The target is peptidase M15, a bacterial protein, and the sequence here may be just one domain of it. Its site combines helices and strands with several loops, offering aromatic surfaces, polar groups and positive charges.

Target sequence: MGDLSKDFSRNEFSCKCGCGLDDVNPALITVLQDLRDWFRQPVTINSGCRCYDHNEAVQKKANPNYIANSSKSQHMLCAAADIVVKGISAGEVSRHLDIQYPNQCGIGSYNSFTHIDVRQRKARW

The binder is a nanobody, with three variable loops, CDR1 to CDR3, on a framework.

Starting sequence: QVQLQESGGGLVQAGGSLRLSCAASGNTYTIDDVGWYRQAPGKEREFVAAIMGDGRTDYADSVKGRFTISRDNAKNTVYLQMNSLKPEDTAVYYCASEEGDYWGQGTQVTVSS

Predicted complex (target, then binder):
């Protein structure tokens, strides 16, 4: 039993930079737990939350005229995860999510993982 | 909204090489996760390669070992180096980010036998 749901814990989504960002959107956990229940296979979170402050510091060093971008990735909003479902191809995972959420969510197609986020509008790539 | 522009396509003989570029408009933010996709006539658009903000890369099985994706953060540009090109690599190539809405004109790659 995880601390966010039956199969998911907050520390699985922590920003990999070590800053402690883990304020994961509860709607994402609902999506992931439903996915886990459907496939009945472990789901690995390769990337969850990504902190904005580290990214902004890198940007300002590379371009001192950088102005903070108002547009943020869903990972920076803690509303996205890059996932692997054990024994299930990335294509099958993305296809299942597209069927379940045909008019919402961001779903990104890759070879070794699937991106899922809980944005209100449909986005596919 | 991120505006990404593809360039570098062209006509090349089988076995040749091309380098595609994906540039974000302006220098006001970094392209984070960027993927290359391609679409041949009569086929669905398919994943080719991606580079994540943290440097991780991913490749379609059909291009692994022949294509290399890289990033120049100072230029806010992602490159796709395509070596050992085959006629089946002929397609329009697109780059995309997490925005998901931007699918520009792309850049045509044509590999003659």
């Amino acid at each position: 039993m995880g601390d966010l749901s039956k199969d998911f814990s907050r520390n699985e989504f922590s920003c990999k930079c070590g800053c402690g960002l883990d304020d994961v959107n509860p709607a994402l956990i609902t999506v992931l737990q439903d996915l886990r229940d459907w496939f009945r296979q472990p789901v690995t979170i390769n990337s969850g939350c990504r902190c904005y402050d580290h990214n902004e510091a890198v940007q300002k060093k590379a371009n001192p005229n950088y102005i903070a971008n108002s547009s943020k990735s869903q990972h920076m909003l803690c509303a996205a995860a890059d996932i692997v479902v054990k024994g299930i191809s990335a294509g099958e995972v993305s296809r299942h999510l597209d069927i379940q959420y045909p008019n919402q969510c961001g779903i990104g197609s890759y070879n070794s993982f699937t991106h899922i986020d809980v944005r209100q509008r449909k986005a596919r790539w | 909204q991120v505006q990404l522009q593809e360039s570098g396509g062209g006509l090349v003989q089988a076995g040749g090489s091309l380098r595609l570029s994906c540039a974000a408009s302006g220098n006001t933010y970094t392209i984070d996760d960027v993927g290359w996709y391609r679409q041949a006539p009569g086929k669905e658009r398919e994943f080719v390669a991606a580079i994540m903000g943290d440097g991780r890369t991913d490749y379609a099985d059909s291009v692994k070992g022949r294509f290399t994706i890289s990033r120049d953060n100072a230029k806010n540009t992602v490159y796709l180096q395509m070596n050992s090109l085959k006629p089946e690599d002929t397609a329009v190539y697109y780059c995309a980010s997490e925005e998901g809405d931007y699918w520009g004109q792309g850049t045509q790659v044509t590999v003659s036998s």

Residues are numbered sequentially along each chain, not by an antibody scheme. All structures and binding effects here are computed predictions, with no laboratory measurement behind them. Each design is compared with the reference, the best so far, which begins as the starting nanobody.

What does Y29I do in CDR1, where the binder's tyrosine only grazes target Asn69? Predicted binding is about the same. Isoleucine brushes target Asn63, Tyr66 and Ser70, apparently trading one marginal contact for others.

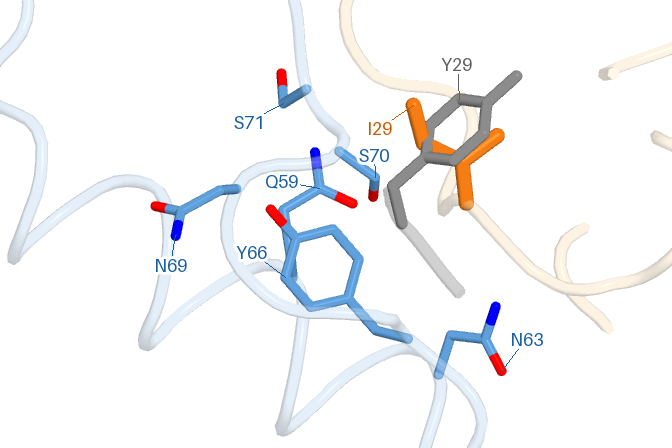
Y29I near target Asn63, Tyr66, Asn69 and Ser70, with the old side chain gray, the new one orange and target residues blue. Dashes in these pictures mark polar contacts in a single prediction; the text counts only contacts that most of the models share.

What about M52R, replacing a CDR2 methionine that rests against target Tyr110 and Phe113? Predicted binding is far weaker. The model finds no convincing pose, probably because these aromatic rings suit a flexible, nonpolar neighbor better than a charged one.

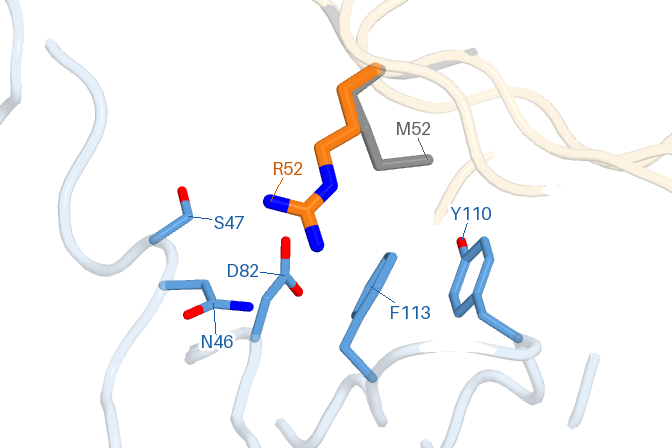
M52R laid onto the reference pose, near target Tyr110 and Phe113.

Asp58 in CDR2 hydrogen-bonds to target Asn111 and Ser112 and lies against Phe113; what follows from D58E? This edit is predicted to impair binding greatly. No reliable complex emerges. The charge is unchanged, so the extra methylene may be the problem.

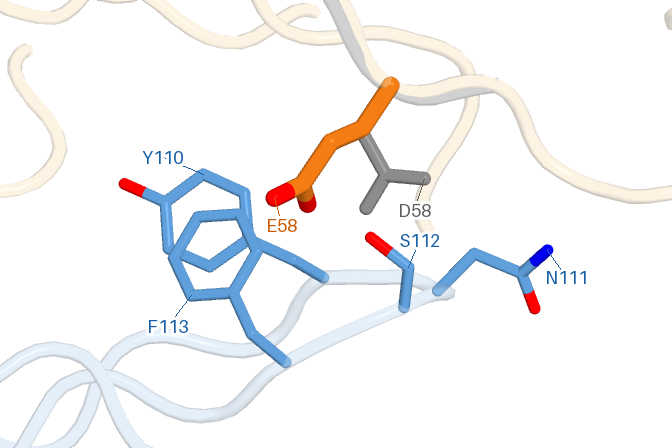
D58E laid onto the reference pose, near target Asn111, Ser112 and Phe113.

Glu98 in CDR3 nestles against target Ser73, His115 and Trp125, bonds to the Gln74 backbone and forms a salt bridge with Arg119; how does E98R fare? The nanobody is much less likely to bind, by the model. Its placement becomes uncertain, plausibly because attraction to Arg119 turns into repulsion.

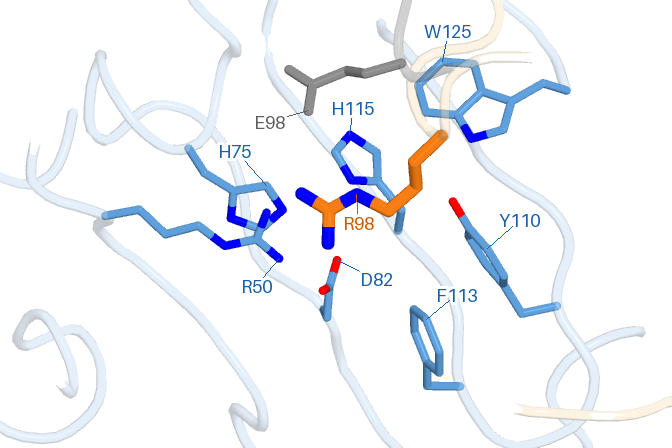
E98R laid onto the reference pose, near target His75, His115 and Trp125.

What happens with R56S, when the CDR2 arginine pairs with target Asp82 but also sits near the positive Arg50? Predicted binding hardly changes. Serine makes no lasting contact, and losing an attraction together with a repulsion may roughly cancel out.

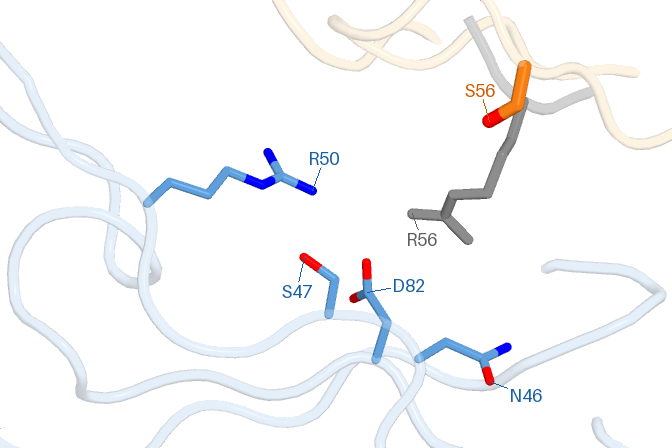
R56S near target Arg50 and Asp82.

And G100K, at a CDR3 glycine that skims target Ala123, Arg124 and Trp125? The model sees little difference in binding. Lysine finds no steady partner, and binder Glu99 loses a backbone hydrogen bond to target Arg119, seemingly at little cost.

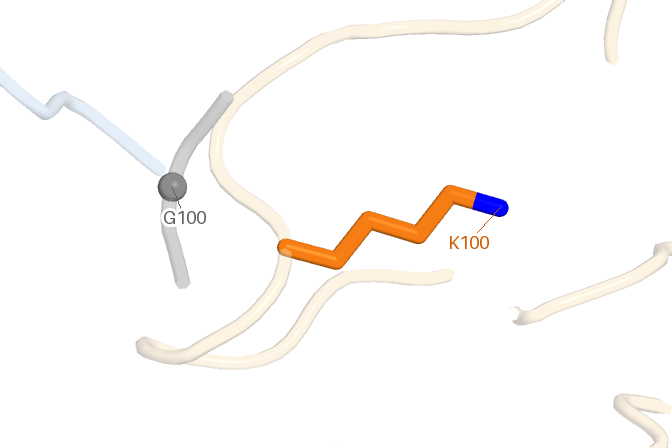
G100K with the old binder laid onto the new pose, and no target residue close enough to draw.

Asp33 in CDR1 forms a salt bridge with target Arg50 while lying near the negative Asp82; what comes of D33Y? Predicted binding is much weaker. The model cannot place the nanobody with confidence, and the bulky ring may be hard to accommodate.

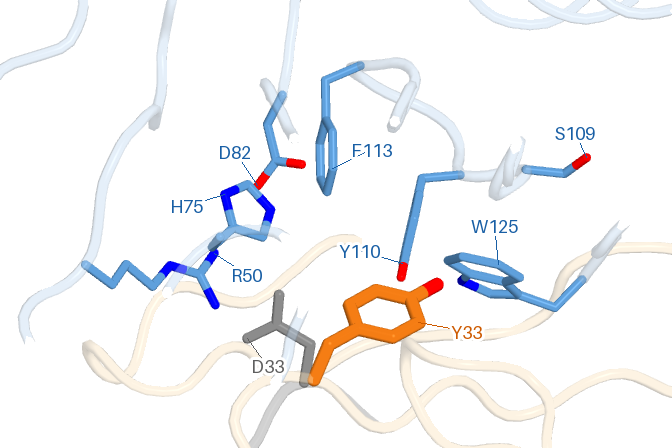
D33Y laid onto the reference pose, near target Arg50, Asp82 and Tyr110.

Returning to binder Arg56, between target Asp82 and Arg50, what does R56G do? It is predicted to improve binding, and this design becomes the reference. Glycine has no steady contact, but CDR1 rearranges. Binder Tyr29 settles against target Ser70, and binder Thr30 leaves Gln59 to hydrogen-bond with Ile67 and Ser70, while binder Asp33 loses its salt bridge. Since serine also removed the charge without a gain, glycine's backbone freedom may be what matters.

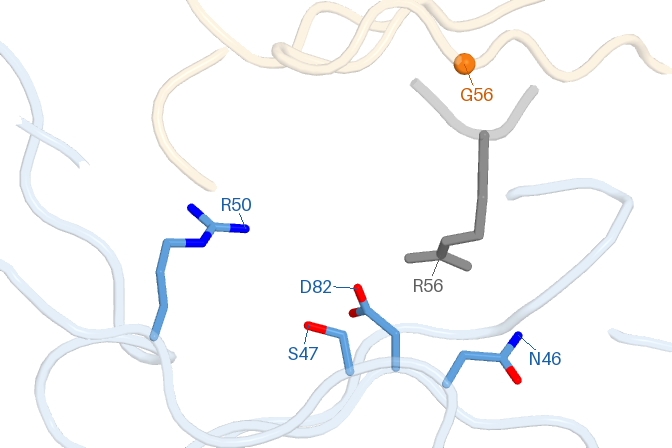
R56G near target Arg50 and Asp82.

With binder Tyr29 now against target Ser70, what is the effect of Y29E? Predicted binding is weaker. Glutamate only grazes target Ser70 and Lys72, the pose shifts, and binder Thr30 loses both hydrogen bonds, although binder Asp33 regains its salt bridge. The tyrosine may help hold CDR1 in place.

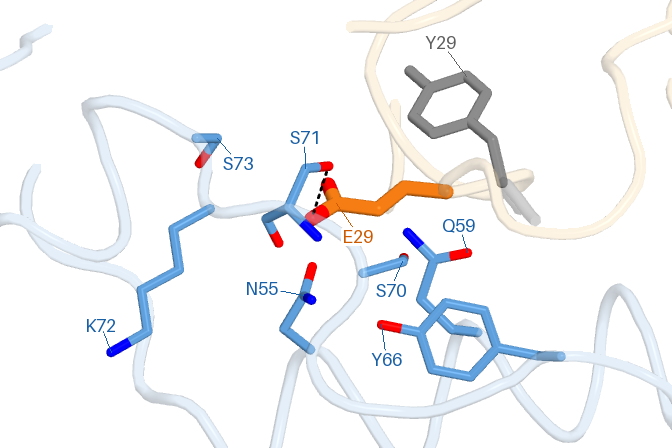
Y29E with the old binder laid onto the new pose, near target Ser70 and Lys72.

Asp101 in CDR3 makes salt bridges to target Arg119 and Arg121; where does D101R leave the design? Binding is about as likely as before, by the model. Arginine merely brushes target Lys72, and binder Thr30 loses its bond to Ser70. The salt bridges seem dispensable, perhaps because exposure to water weakens them.

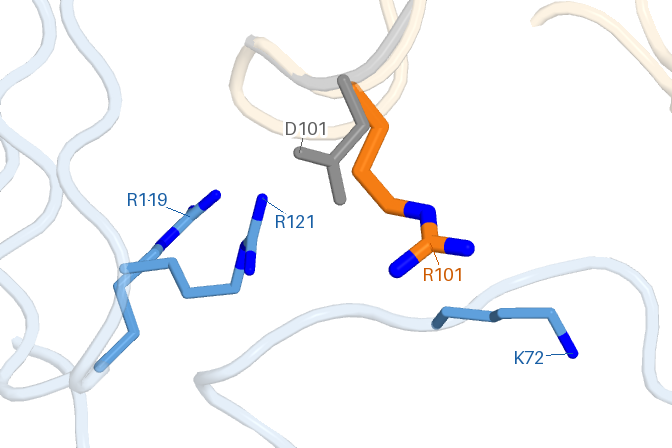
D101R near target Lys72, Arg119 and Arg121.

What if Y29F removes just the hydroxyl from the binder ring that meets target Ser70? The edit is predicted to impair binding severely. Phenylalanine holds no steady contact, and binder Thr30 loses its bond to target Ile67. The hydroxyl appears important, though no hydrogen bond from it is seen to explain why.

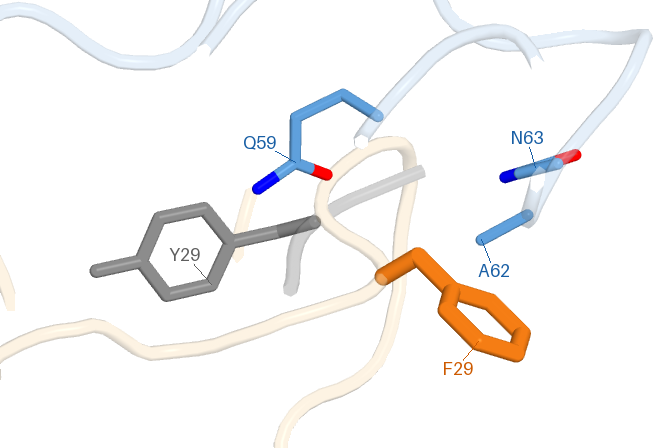
Y29F with the old binder laid onto the new pose, near target Gln59, Ala62 and Asn63.

In the reference, Glu99 of CDR3 fills the pocket Glu98 first occupied, touching target Ser73, Gln74, His115 and Trp125 and pairing with Arg119; what does E99S bring? The design is less likely to bind, by the model. Serine rests against target Ser71, the pose shifts and CDR1 loses contacts. Binder Glu98 picks up a bond to target Ser73, but serine probably lacks the reach and charge this pocket favors.

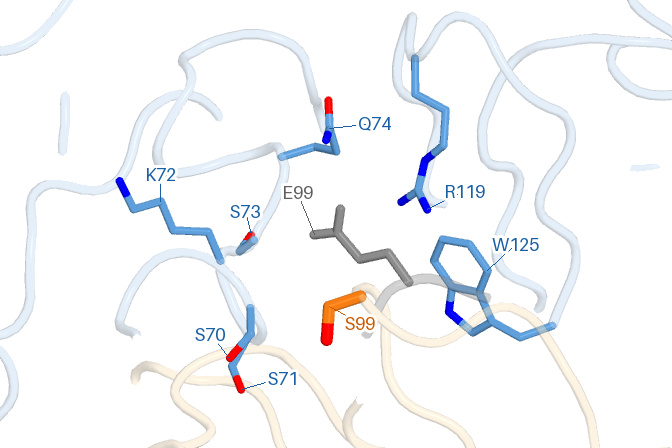
E99S near target Ser71, Ser73, Arg119 and Trp125.

How does Y29L compare, putting leucine where the binder's tyrosine meets target Ser70? Predicted binding is far weaker. Leucine makes only glancing contact with target Gln59 and Tyr66, the nanobody shifts, and binder Thr30 loses both hydrogen bonds. Isoleucine was tolerated before R56G, which suggests that tyrosine matters specifically in the rearranged loop.

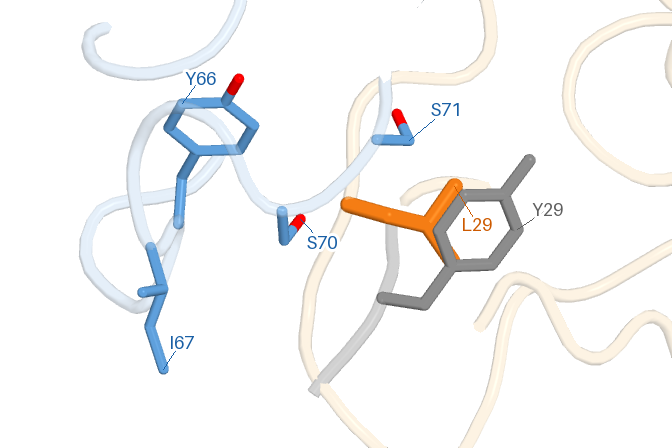
Y29L near target Tyr66, Ile67 and Ser70.

Ala50 in CDR2 sits against target Tyr110; what is the result of A50D? The nanobody becomes far less likely to bind, by the model. No credible pose is found, likely because a carboxylate pressed against the ring gives up water without gaining a charged partner.

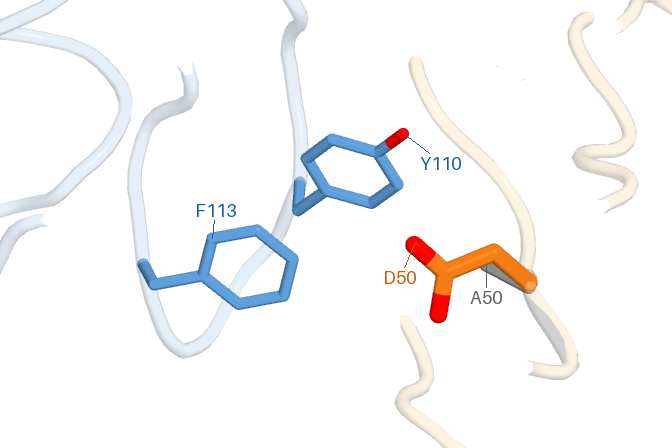
A50D laid onto the reference pose, near target Tyr110 and Phe113.

What does D58E do alongside R56G, with the binder's aspartate still bonded to target Asn111 and Ser112? Predicted binding is again much weaker. Glutamate keeps those bonds and also touches target Phe113, yet binder Tyr29 and Thr30 lose their hold on Ser70 and Ile67. The longer side chain may preserve local bonds at the expense of the fit elsewhere.

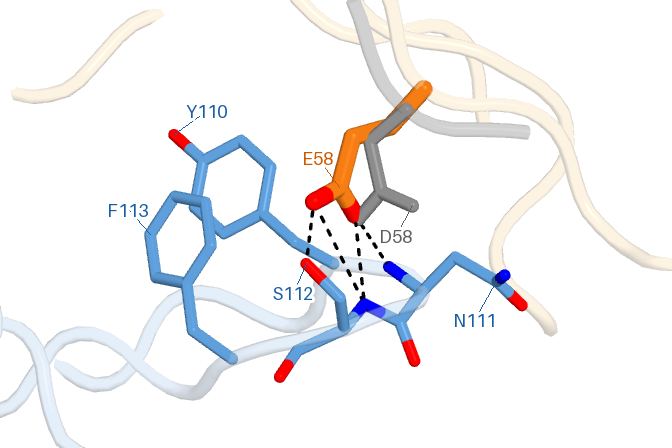
D58E near target Asn111, Ser112 and Phe113.

And D33Y on this reference, where the binder's aspartate scarcely reaches target Arg50? It is predicted to impair binding greatly. Tyrosine hydrogen-bonds to target Asp82 and lies against Tyr110 and Phe113, but binder Tyr29 and Thr30 lose contacts with Ser70, Tyr66 and Ile67. With no salt bridge to lose here, bulk is the likelier cause.

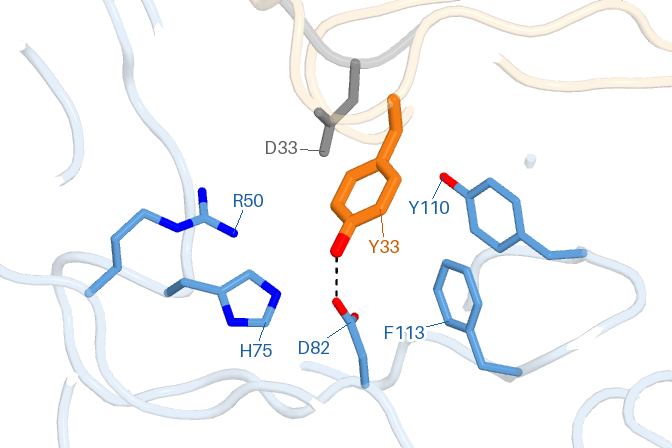
D33Y near target Asp82, Tyr110 and Phe113.

What of D33E, lengthening that same binder side chain at the fringe of target Arg50? Predicted binding stays about level. Glutamate touches and hydrogen-bonds to target Tyr110, while binder Glu98 stops leaning on Lys72. A slim, flexible acid seems to fit without adding much.

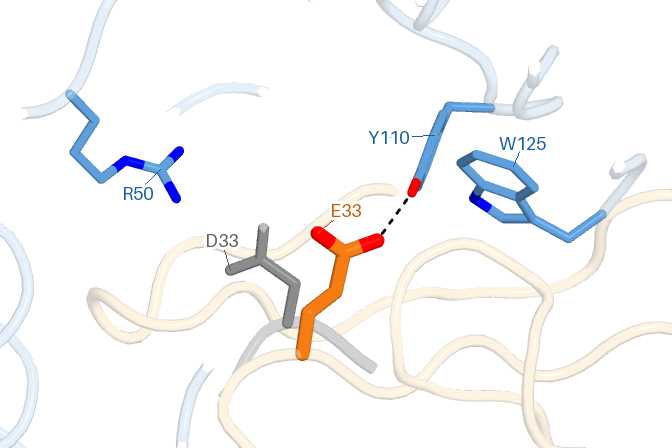
D33E near target Arg50 and Tyr110.

Binder Glu98 now lies against target Lys72 and bonds to its backbone; what happens with E98F? Predicted binding is stronger, and this design becomes the reference. Phenylalanine only brushes target Ser70, while Asn73 in the binder's framework gains a hydrogen bond to target Asn63. These contacts do not fully explain the gain. With Glu99 in the pocket, position 98 may be free to change in a way it was not for E98R.

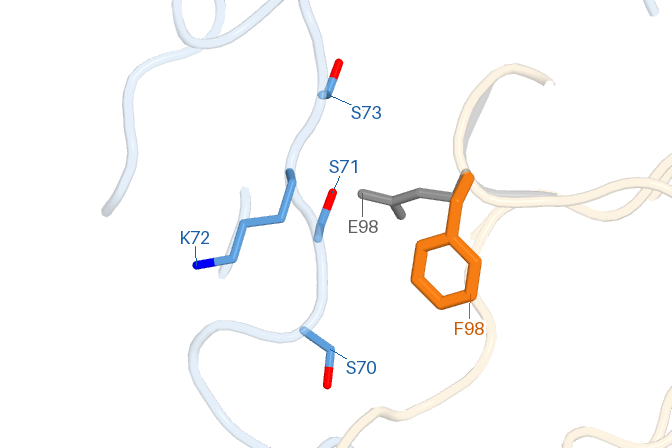
E98F near target Ser70 and Lys72.

The best design overall is R56G/E98F, with a confidently modelled interface and much stronger predicted binding than the start.

Final sequence: QVQLQESGGGLVQAGGSLRLSCAASGNTYTIDDVGWYRQAPGKEREFVAAIMGDGGTDYADSVKGRFTISRDNAKNTVYLQMNSLKPEDTAVYYCASFEGDYWGQGTQVTVSS

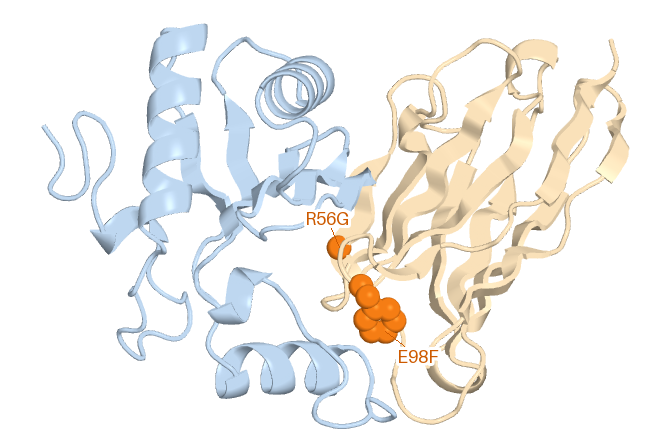
The final complex, with the target pale blue, the binder pale orange and the side chains that differ from the start as orange spheres.

What, then, does this target want from a binder? The predictions favor small or flexible nonpolar side chains, binder Ala50 and Met52, against target Tyr110 and Phe113, and a short acid, binder Asp58, at target Asn111 and Ser112. They favor a CDR3 glutamate, finally Glu99, reaching target Arg119 beside His115 and Trp125. In CDR1, they favor Tyr29 and Thr30 holding the target loop from Tyr66 to Ser70, an arrangement that appears with glycine at binder position 56. Phenylalanine suits binder position 98 in that setting. Framework residues Tyr37, Phe47 and Trp103 add contacts across target Ser109 to Asn111 and Trp125, though no edit tests them.

Binder positions 100 and 101 each tolerate a positive side chain. The predictions argue against aspartate at binder position 50, arginine at 52, extra length at 58, a bulky ring at 33, and removing the pocket glutamate or, once CDR1 has rearranged, Tyr29. They also caution against judging an edit by its own contacts, since new local bonds can come with a poorer fit across the rest of the interface.